Designing a minibinder against an Escherichia coli site-specific integrase

The target was a site-specific integrase from Escherichia coli.

Target sequence: MCAPNTIDTYARGVNDWLAFCHSVALTAAVAGRDTVALYVRSLHTGRQLAAATIRHRLTVVRLYNDWLCEEGIRERNPVRRGVWKTEGKEKLV

Starting binder: SSRIERSYRERVSVLDYMADRVEDEGDRETFKRRIRELRAQVERIDYEDESARREFEQSAAAVMRDIAEKLGGFVADPRAIEYLASQ

Predicted structure:
Amino acid sequence: MCAPNTIDTYARGVNDWLAFCHSVALTAAVAGRDTVALYVRSLHTGRQLAAATIRHRLTVVRLYNDWLCEEGIRERNPVRRGVWKTEGKEKLV
Amino acid sequence: SSRIERSYRERVSVLDYMADRVEDEGDRETFKRRIRELRAQVERIDYEDESARREFEQSAAAVMRDIAEKLGGFVADPRAIEYLASQ
Repeated sequence: MCAPNTIDTYARGVNDWLAFCHSVALTAAVAGRDTVALYVRSLHTGRQLAAATIRHRLTVVRLYNDWLCEEGIRERNPVRRGVWKTEGKEKLV
Repeated sequence: SSRIERSYRERVSVLDYMADRVEDEGDRETFKRRIRELRAQVERIDYEDESARREFEQSAAAVMRDIAEKLGGFVADPRAIEYLASQ
């Protein structure tokens, strides 16, 4: 069983993603790779969150979409495997 | 056979999965009927016809919007949070 702070952090991350999807007239069940990219850009350029925070939010979005797949709500996870790239930082998956 | 046709088939599949989550049986059946109509269109579209493509895209977007409204709420399912915490 996870610590309360971890659960709260996951809930906030998923709720933030759901709110973003709604702001662009989509649900998380159908939001594609382009929507994920727009979300990340909103975190980086719009809200100026630190890279580590953005990576955490992407992990949350990826895991949530894994759950949607497990529940049969969607067929495919739209989040690319790999590390989100920041300025001059590229990683292979 | 085209990338567009494949994309449209995937959209219809996602809509069908979303409709399954609608609690009200009447609404669910209405959405299923509309989705079946979209699926039939995917098989009959002239993919060289830009107007036909736009018409399908508009119809699919309308169904998606309507289902999303019925699924409403931005509160994460507690089962999803439990799943995330277990990973």

The structures and binding effects described here, however plausible, are only predictions.

The first step was p.Arg79Glu, in helix 4 of the binder. The starting design could not be placed reliably on the target, so Arg79 had no assignable contacts. The variant was a poorer predicted binder and was dropped. It also lacked a dependable pose, leaving the result unexplained.

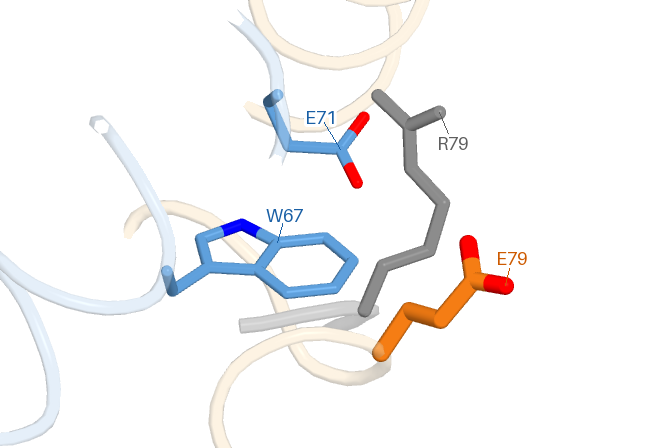
The p.Arg79Glu edit, with the old side chain in gray, the new one in orange, and target Trp67 and Glu71 in blue. Dashes in these pictures mark polar contacts in a single prediction; the discussion ignores those that don't recur across predictions.

Next came p.Met18Ala/p.Leu84Ile/p.Gln87Arg, in helix 1, helix 4 and the tail, again with no known prior contacts. This gave a better predicted binder, which became the current lead. Ile84 rested against target Tyr10, Leu63 and Tyr64, and Arg87 against Leu63, while Ala18 made no lasting contact. No single edit could be credited.

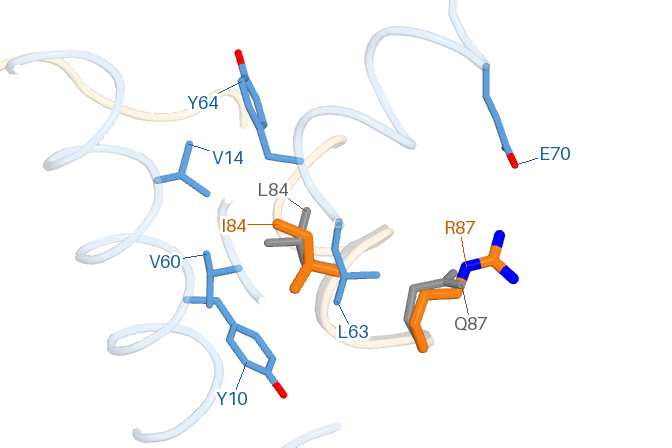
The p.Leu84Ile/p.Gln87Arg edits with target Tyr10, Leu63 and Tyr64.

In helix 1, p.Val14Phe replaced a valine with no consistent target contact. Predicted binding was about the same, and valine stayed. The pose shifted, but the ring found no steady partner either, which may explain the small effect.

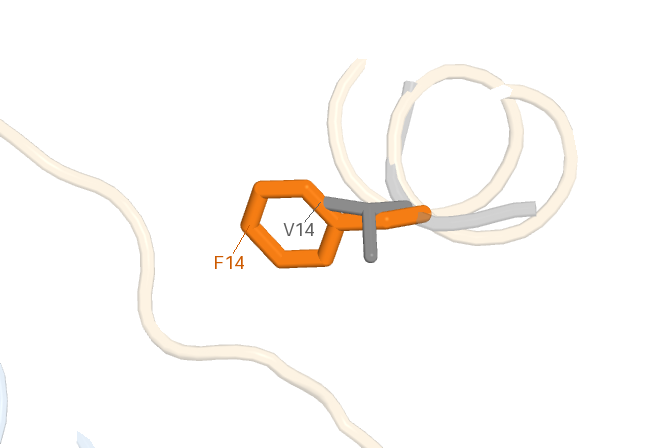
The p.Val14Phe edit, with the old binder overlaid on the new pose.

The loop edit p.Phe74Glu replaced a ring that lay against target Leu18 and His22. The result was a far better predicted binder and took over as the current lead. In a shifted pose, Glu74 contacted target Leu18 and Thr27 and hydrogen-bonded to the backbone of Ala28, while binder Arg21 gained a hydrogen bond to target Asn15. A carboxylate is a good acceptor for a backbone NH, so glutamate probably anchored the loop while its methylenes still covered the leucine.

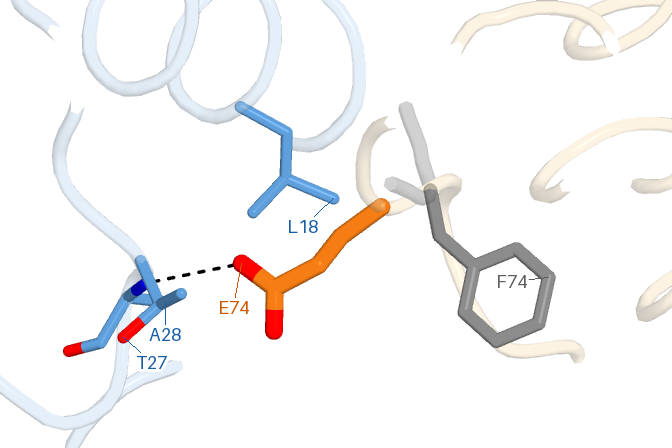
The p.Phe74Glu edit with target Leu18, Thr27 and Ala28, the old binder overlaid on the new pose.

The following step was p.Arg21Glu/p.Ala76Leu/p.Arg79Tyr. Arg21, in helix 1, had bonded to target Asn15 and touched Ala19. Loop residue Ala76 had met target Val14 and bonded to Asn15 through its backbone, and Arg79 had leaned on target Trp67. This was a far poorer predicted binder, with no reliable placement. Disturbing both partners of Asn15 was a plausible cause, though the edits were not separated.

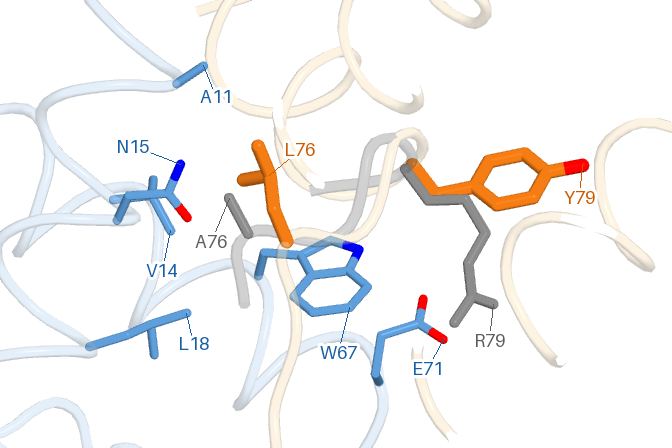
The p.Ala76Leu/p.Arg79Tyr edits with target Val14, Asn15, Trp67 and Glu71.

Then p.Val14Phe was tried on the Glu74 lead, where the valine grazed target Ile7 and Ala11. It produced a far poorer predicted binder. Phe14 held no steady contact, binder Glu10 left target Ile7 and approached the like-charged target Glu71, binder Tyr17 left target Ala11, and Arg21 lost its bond to target Asn15. The bulk tolerated earlier apparently displaced helix 1 in this pose.

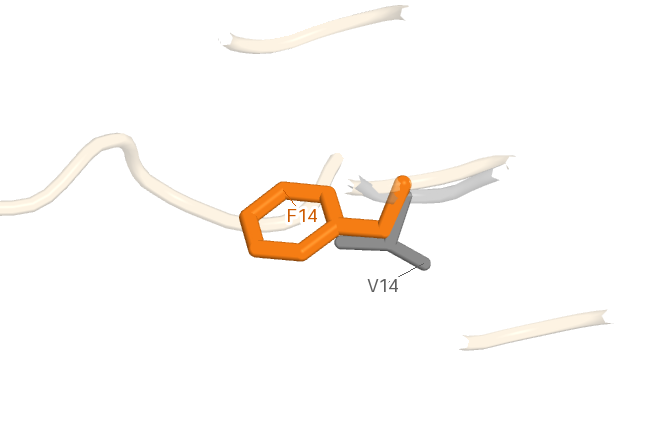
The p.Val14Phe edit, with the previous binder superimposed on the new pose.

In p.Glu10Leu/p.Glu74Asp/p.Arg87His, the outgoing residues had touched target Ile7, the Leu18, Thr27 and Ala28 patch, and Leu63, respectively. The combination was a poorer predicted binder. Leu10 still met Ile7, Asp74 kept the Ala28 bond but lost Thr27, and His87 only brushed Leu63. Shorter reach at 74 or 87 may have been responsible.

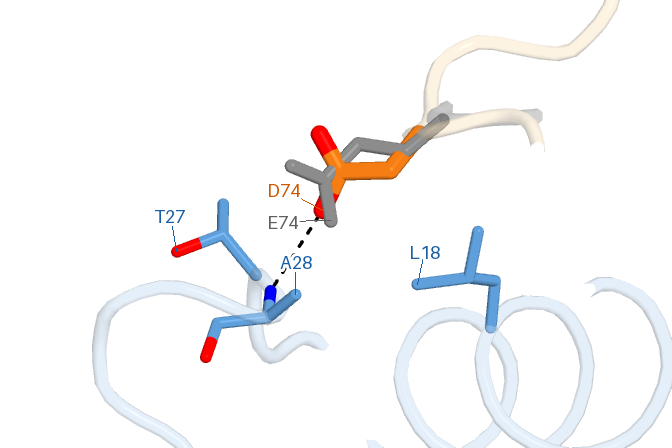
The p.Glu74Asp edit with target Leu18, Thr27 and Ala28.

With p.Ile84Leu, the starting residue returned where isoleucine had sat against target Tyr10, Leu63 and Tyr64. This made a better predicted binder and was carried forward. Leucine touched the same residues, while binder Arg79 eased away from target Trp67. Leucine's shape or greater helix propensity may have helped, and the result suggested that the earlier triple edit owed its gain to Ala18, Arg87 or both.

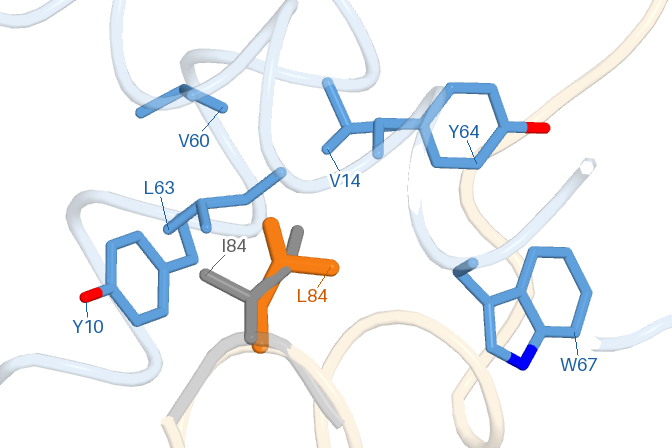
The p.Ile84Leu edit with target Tyr10, Leu63, Tyr64 and Trp67.

Back in helix 1, p.Val14Ile enlarged the valine that skimmed target Ile7 and Ala11. The variant was a far poorer predicted binder than the current lead. Ile14 pressed against Ile7, and the backbone of binder Leu71 gained a bond to target His22. These contacts did not explain the loss, although this pose may leave little room beyond valine.

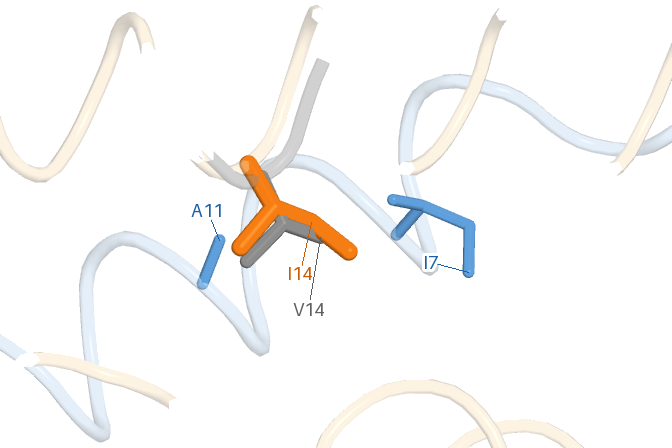
The p.Val14Ile edit with target Ile7 and Ala11.

The edit p.Asp77Gln changed a loop residue resting on target Trp67. A far poorer predicted binder resulted. Gln77 had no stable contact, and hydrogen bonds from binder Tyr17 to target Asp8 and binder Gly72 to target His22 disappeared, although Arg79 gained a salt bridge to target Glu71. Aspartate often caps the start of a helix, so it may have organized the turn into helix 4.

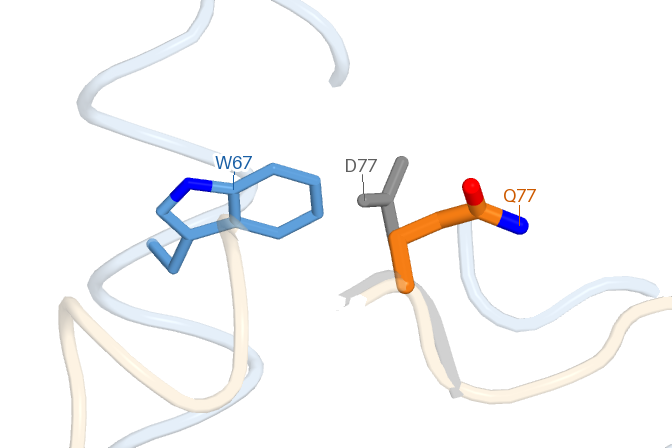
The p.Asp77Gln edit with target Trp67.

In helix 4, p.Ala85Phe replaced a methyl group lying against target Tyr10. This was a poorer predicted binder. The ring reached target Thr6 and Ile7 as well as Tyr10, so contact was not lacking; perhaps a small residue let the helix sit more comfortably.

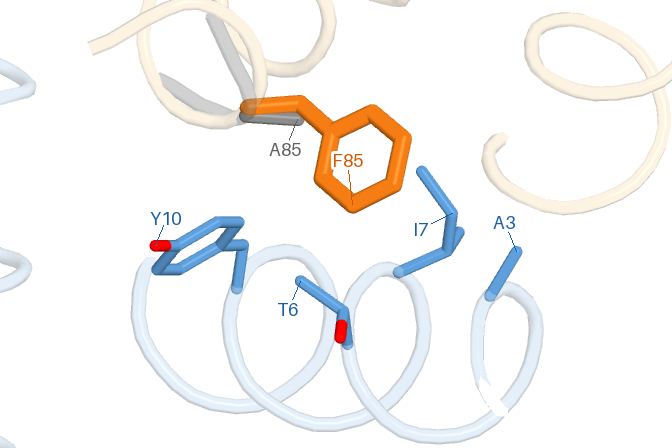
The p.Ala85Phe edit with target Thr6, Ile7 and Tyr10.

The next step, p.Tyr17Lys, removed a helix 1 tyrosine that hydrogen-bonded to target Asp8 and Arg12 and also touched Ala11. It gave a comparable predicted binder, and the current lead stood. Lys17 touched the same residues without the bonds and put a positive charge near Arg12. New contacts, binder Arg6 with target Met1 and a bond from binder Ser13 to Asp8, may have compensated.

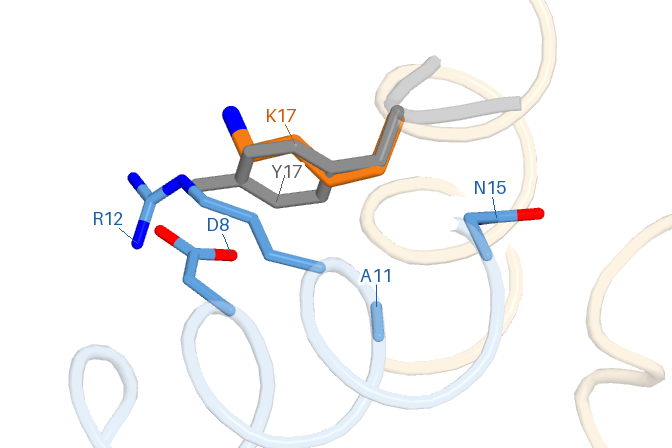
The p.Tyr17Lys edit with target Asp8, Ala11 and Arg12.

Before p.Arg21Gln/p.Gly73Ser/p.Glu74Ile, Arg21 engaged target Asn15 and Ala19, loop residue Gly73 lightly touched target His22, and Glu74 held target Leu18, Thr27 and Ala28. The edits yielded a far poorer predicted binder. No trustworthy pose remained. Isoleucine's side chain cannot hydrogen-bond to Ala28, which likely contributed, but the other edits could also have mattered.

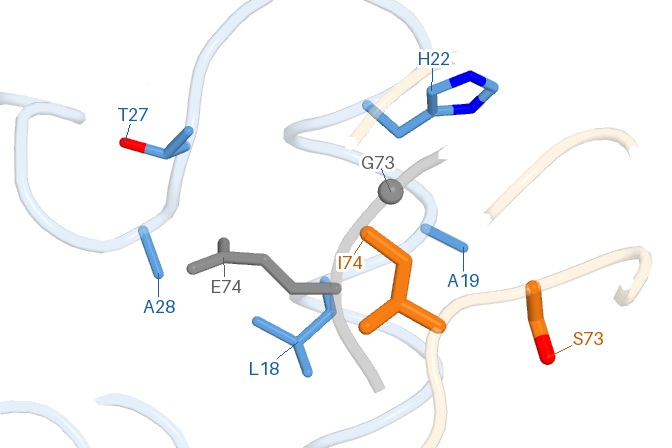
The p.Gly73Ser/p.Glu74Ile edits with target Leu18, His22, Thr27 and Ala28.

The edit p.Tyr83His altered a helix 4 ring spanning target Asp66, Trp67 and Glu70. The design was a far poorer predicted binder. His83 kept Trp67 and hydrogen-bonded to Glu70 but lost Asp66, suggesting that tyrosine's broad surface was worth more than the added bond.

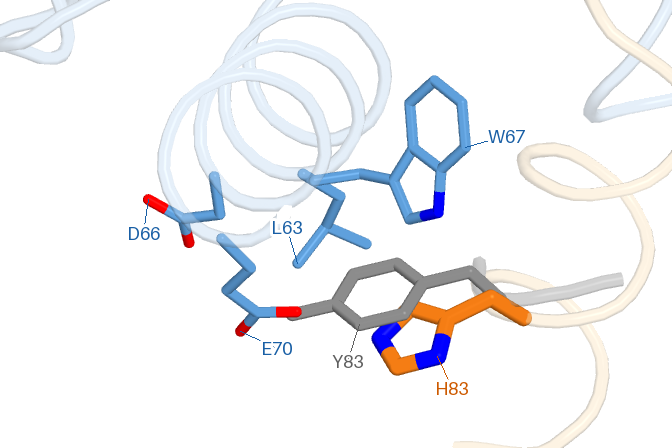
The p.Tyr83His edit with target Asp66, Trp67 and Glu70.

On its own, p.Glu74Ala trimmed the side chain that met target Leu18, Thr27 and Ala28. It made a far poorer predicted binder. Ala74 retained only Leu18, while binder Tyr17 lost its bond to target Asp8 and Arg21 left target Ala19. This supported the idea that glutamate's anchor helped position helix 1 too.

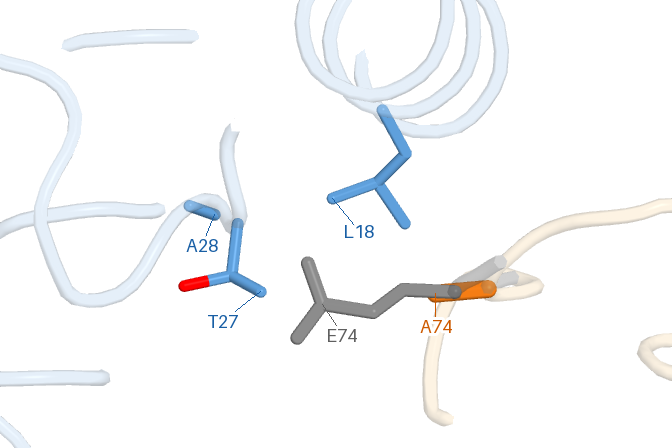
The p.Glu74Ala edit with target Leu18, Thr27 and Ala28.

In helix 3, p.Leu71Trp replaced a leucine in glancing contact with target His22. The outcome was a far poorer predicted binder. Trp71 covered target Ala19 and His22, and helix 4 gained polar contacts, but binder Tyr17 and Arg21 lost their bonds to target Arg12 and Asn15. The large ring may have wedged helix 1 out of place.

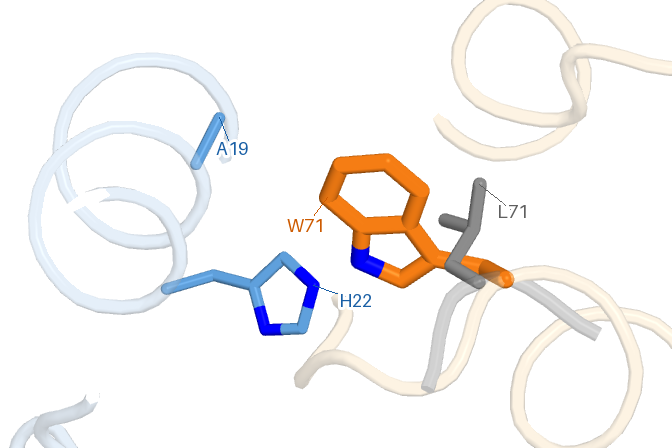
The p.Leu71Trp edit with target Ala19 and His22.

Then p.Arg79Tyr was tested alone, where arginine just reached target Trp67 and Glu71. It proved a poorer predicted binder. Tyr79 merely grazed Trp67 and, despite gains elsewhere, binder Asp77, Ala80 and Tyr83 lost contact with target Trp67, Tyr64 and Asp66, respectively. Helix 4 had probably settled less favorably.

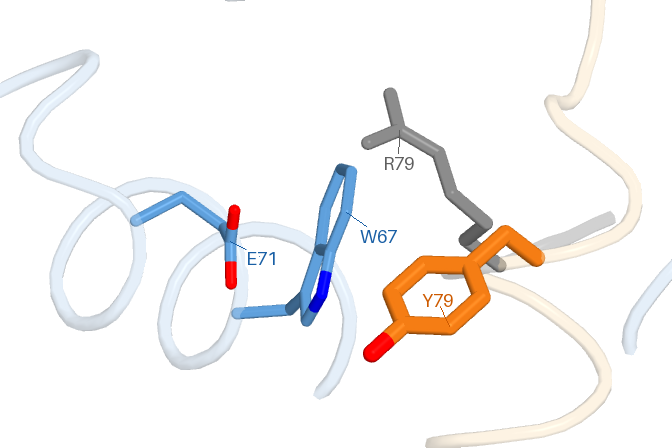
The p.Arg79Tyr edit with target Trp67 and Glu71.

The edit p.Glu74Leu put a hydrophobic side chain where glutamate engaged target Leu18, Thr27 and Ala28. This gave a far poorer predicted binder. Leu74 lay against target Leu18 and His22, as phenylalanine had, with no Ala28 bond, and helix 1 lost its bonds to target Arg12 and Asn15. Nonpolar contact apparently could not replace the carboxylate.

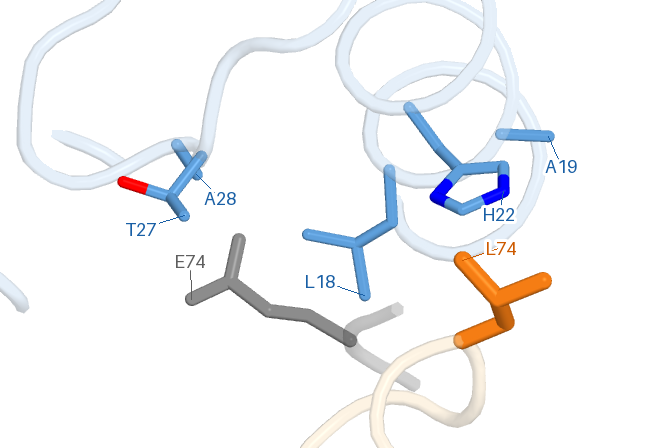
The p.Glu74Leu edit with target Leu18, His22, Thr27 and Ala28.

The best design overall carried p.Met18Ala/p.Phe74Glu/p.Gln87Arg, with Leu84 restored. It was a far better predicted binder than the start and had a confidently modelled interface.

Final binder: SSRIERSYRERVSVLDYAADRVEDEGDRETFKRRIRELRAQVERIDYEDESARREFEQSAAAVMRDIAEKLGGEVADPRAIEYLASR

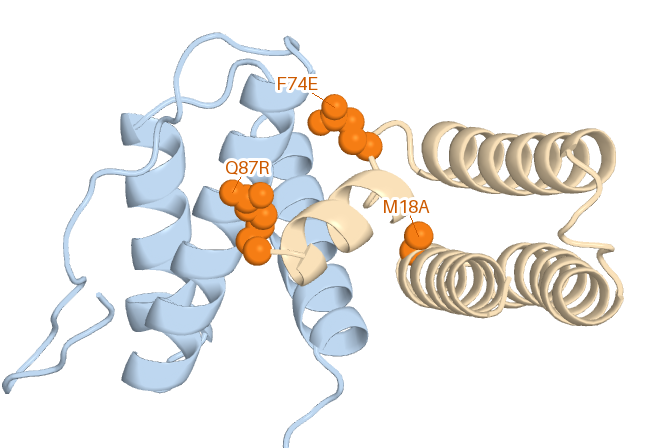
The final complex, with the target in pale blue, the binder in pale orange, and side chains that differ from the start as orange spheres.

For this target, the predictions favored glutamate at binder position 74, long enough to touch target Leu18 and Thr27 and able to bond to the Ala28 backbone. Phenylalanine, alanine and leucine all fared far worse. The surrounding loop supplied backbone bonds from Gly72 and Ala76 to target His22 and Asn15, with aspartate preferred over glutamine at 77, beside target Trp67.

On helix 4, the favored design set Ala80, Ile81, Leu84 and a small Ala85 against the hydrophobic target surface around Tyr10, Val14, Leu63 and Tyr64, with a broad Tyr83 over Trp67 and arginine kept at 79. On helix 1, it had Glu10 against target Ile7, Arg21 bonded to target Asn15, and Tyr17 by target Asp8 and Arg12, where lysine was tolerated. The predictions argued against added bulk at binder positions 14, 71 and 85, even when the larger side chain touched more of the target.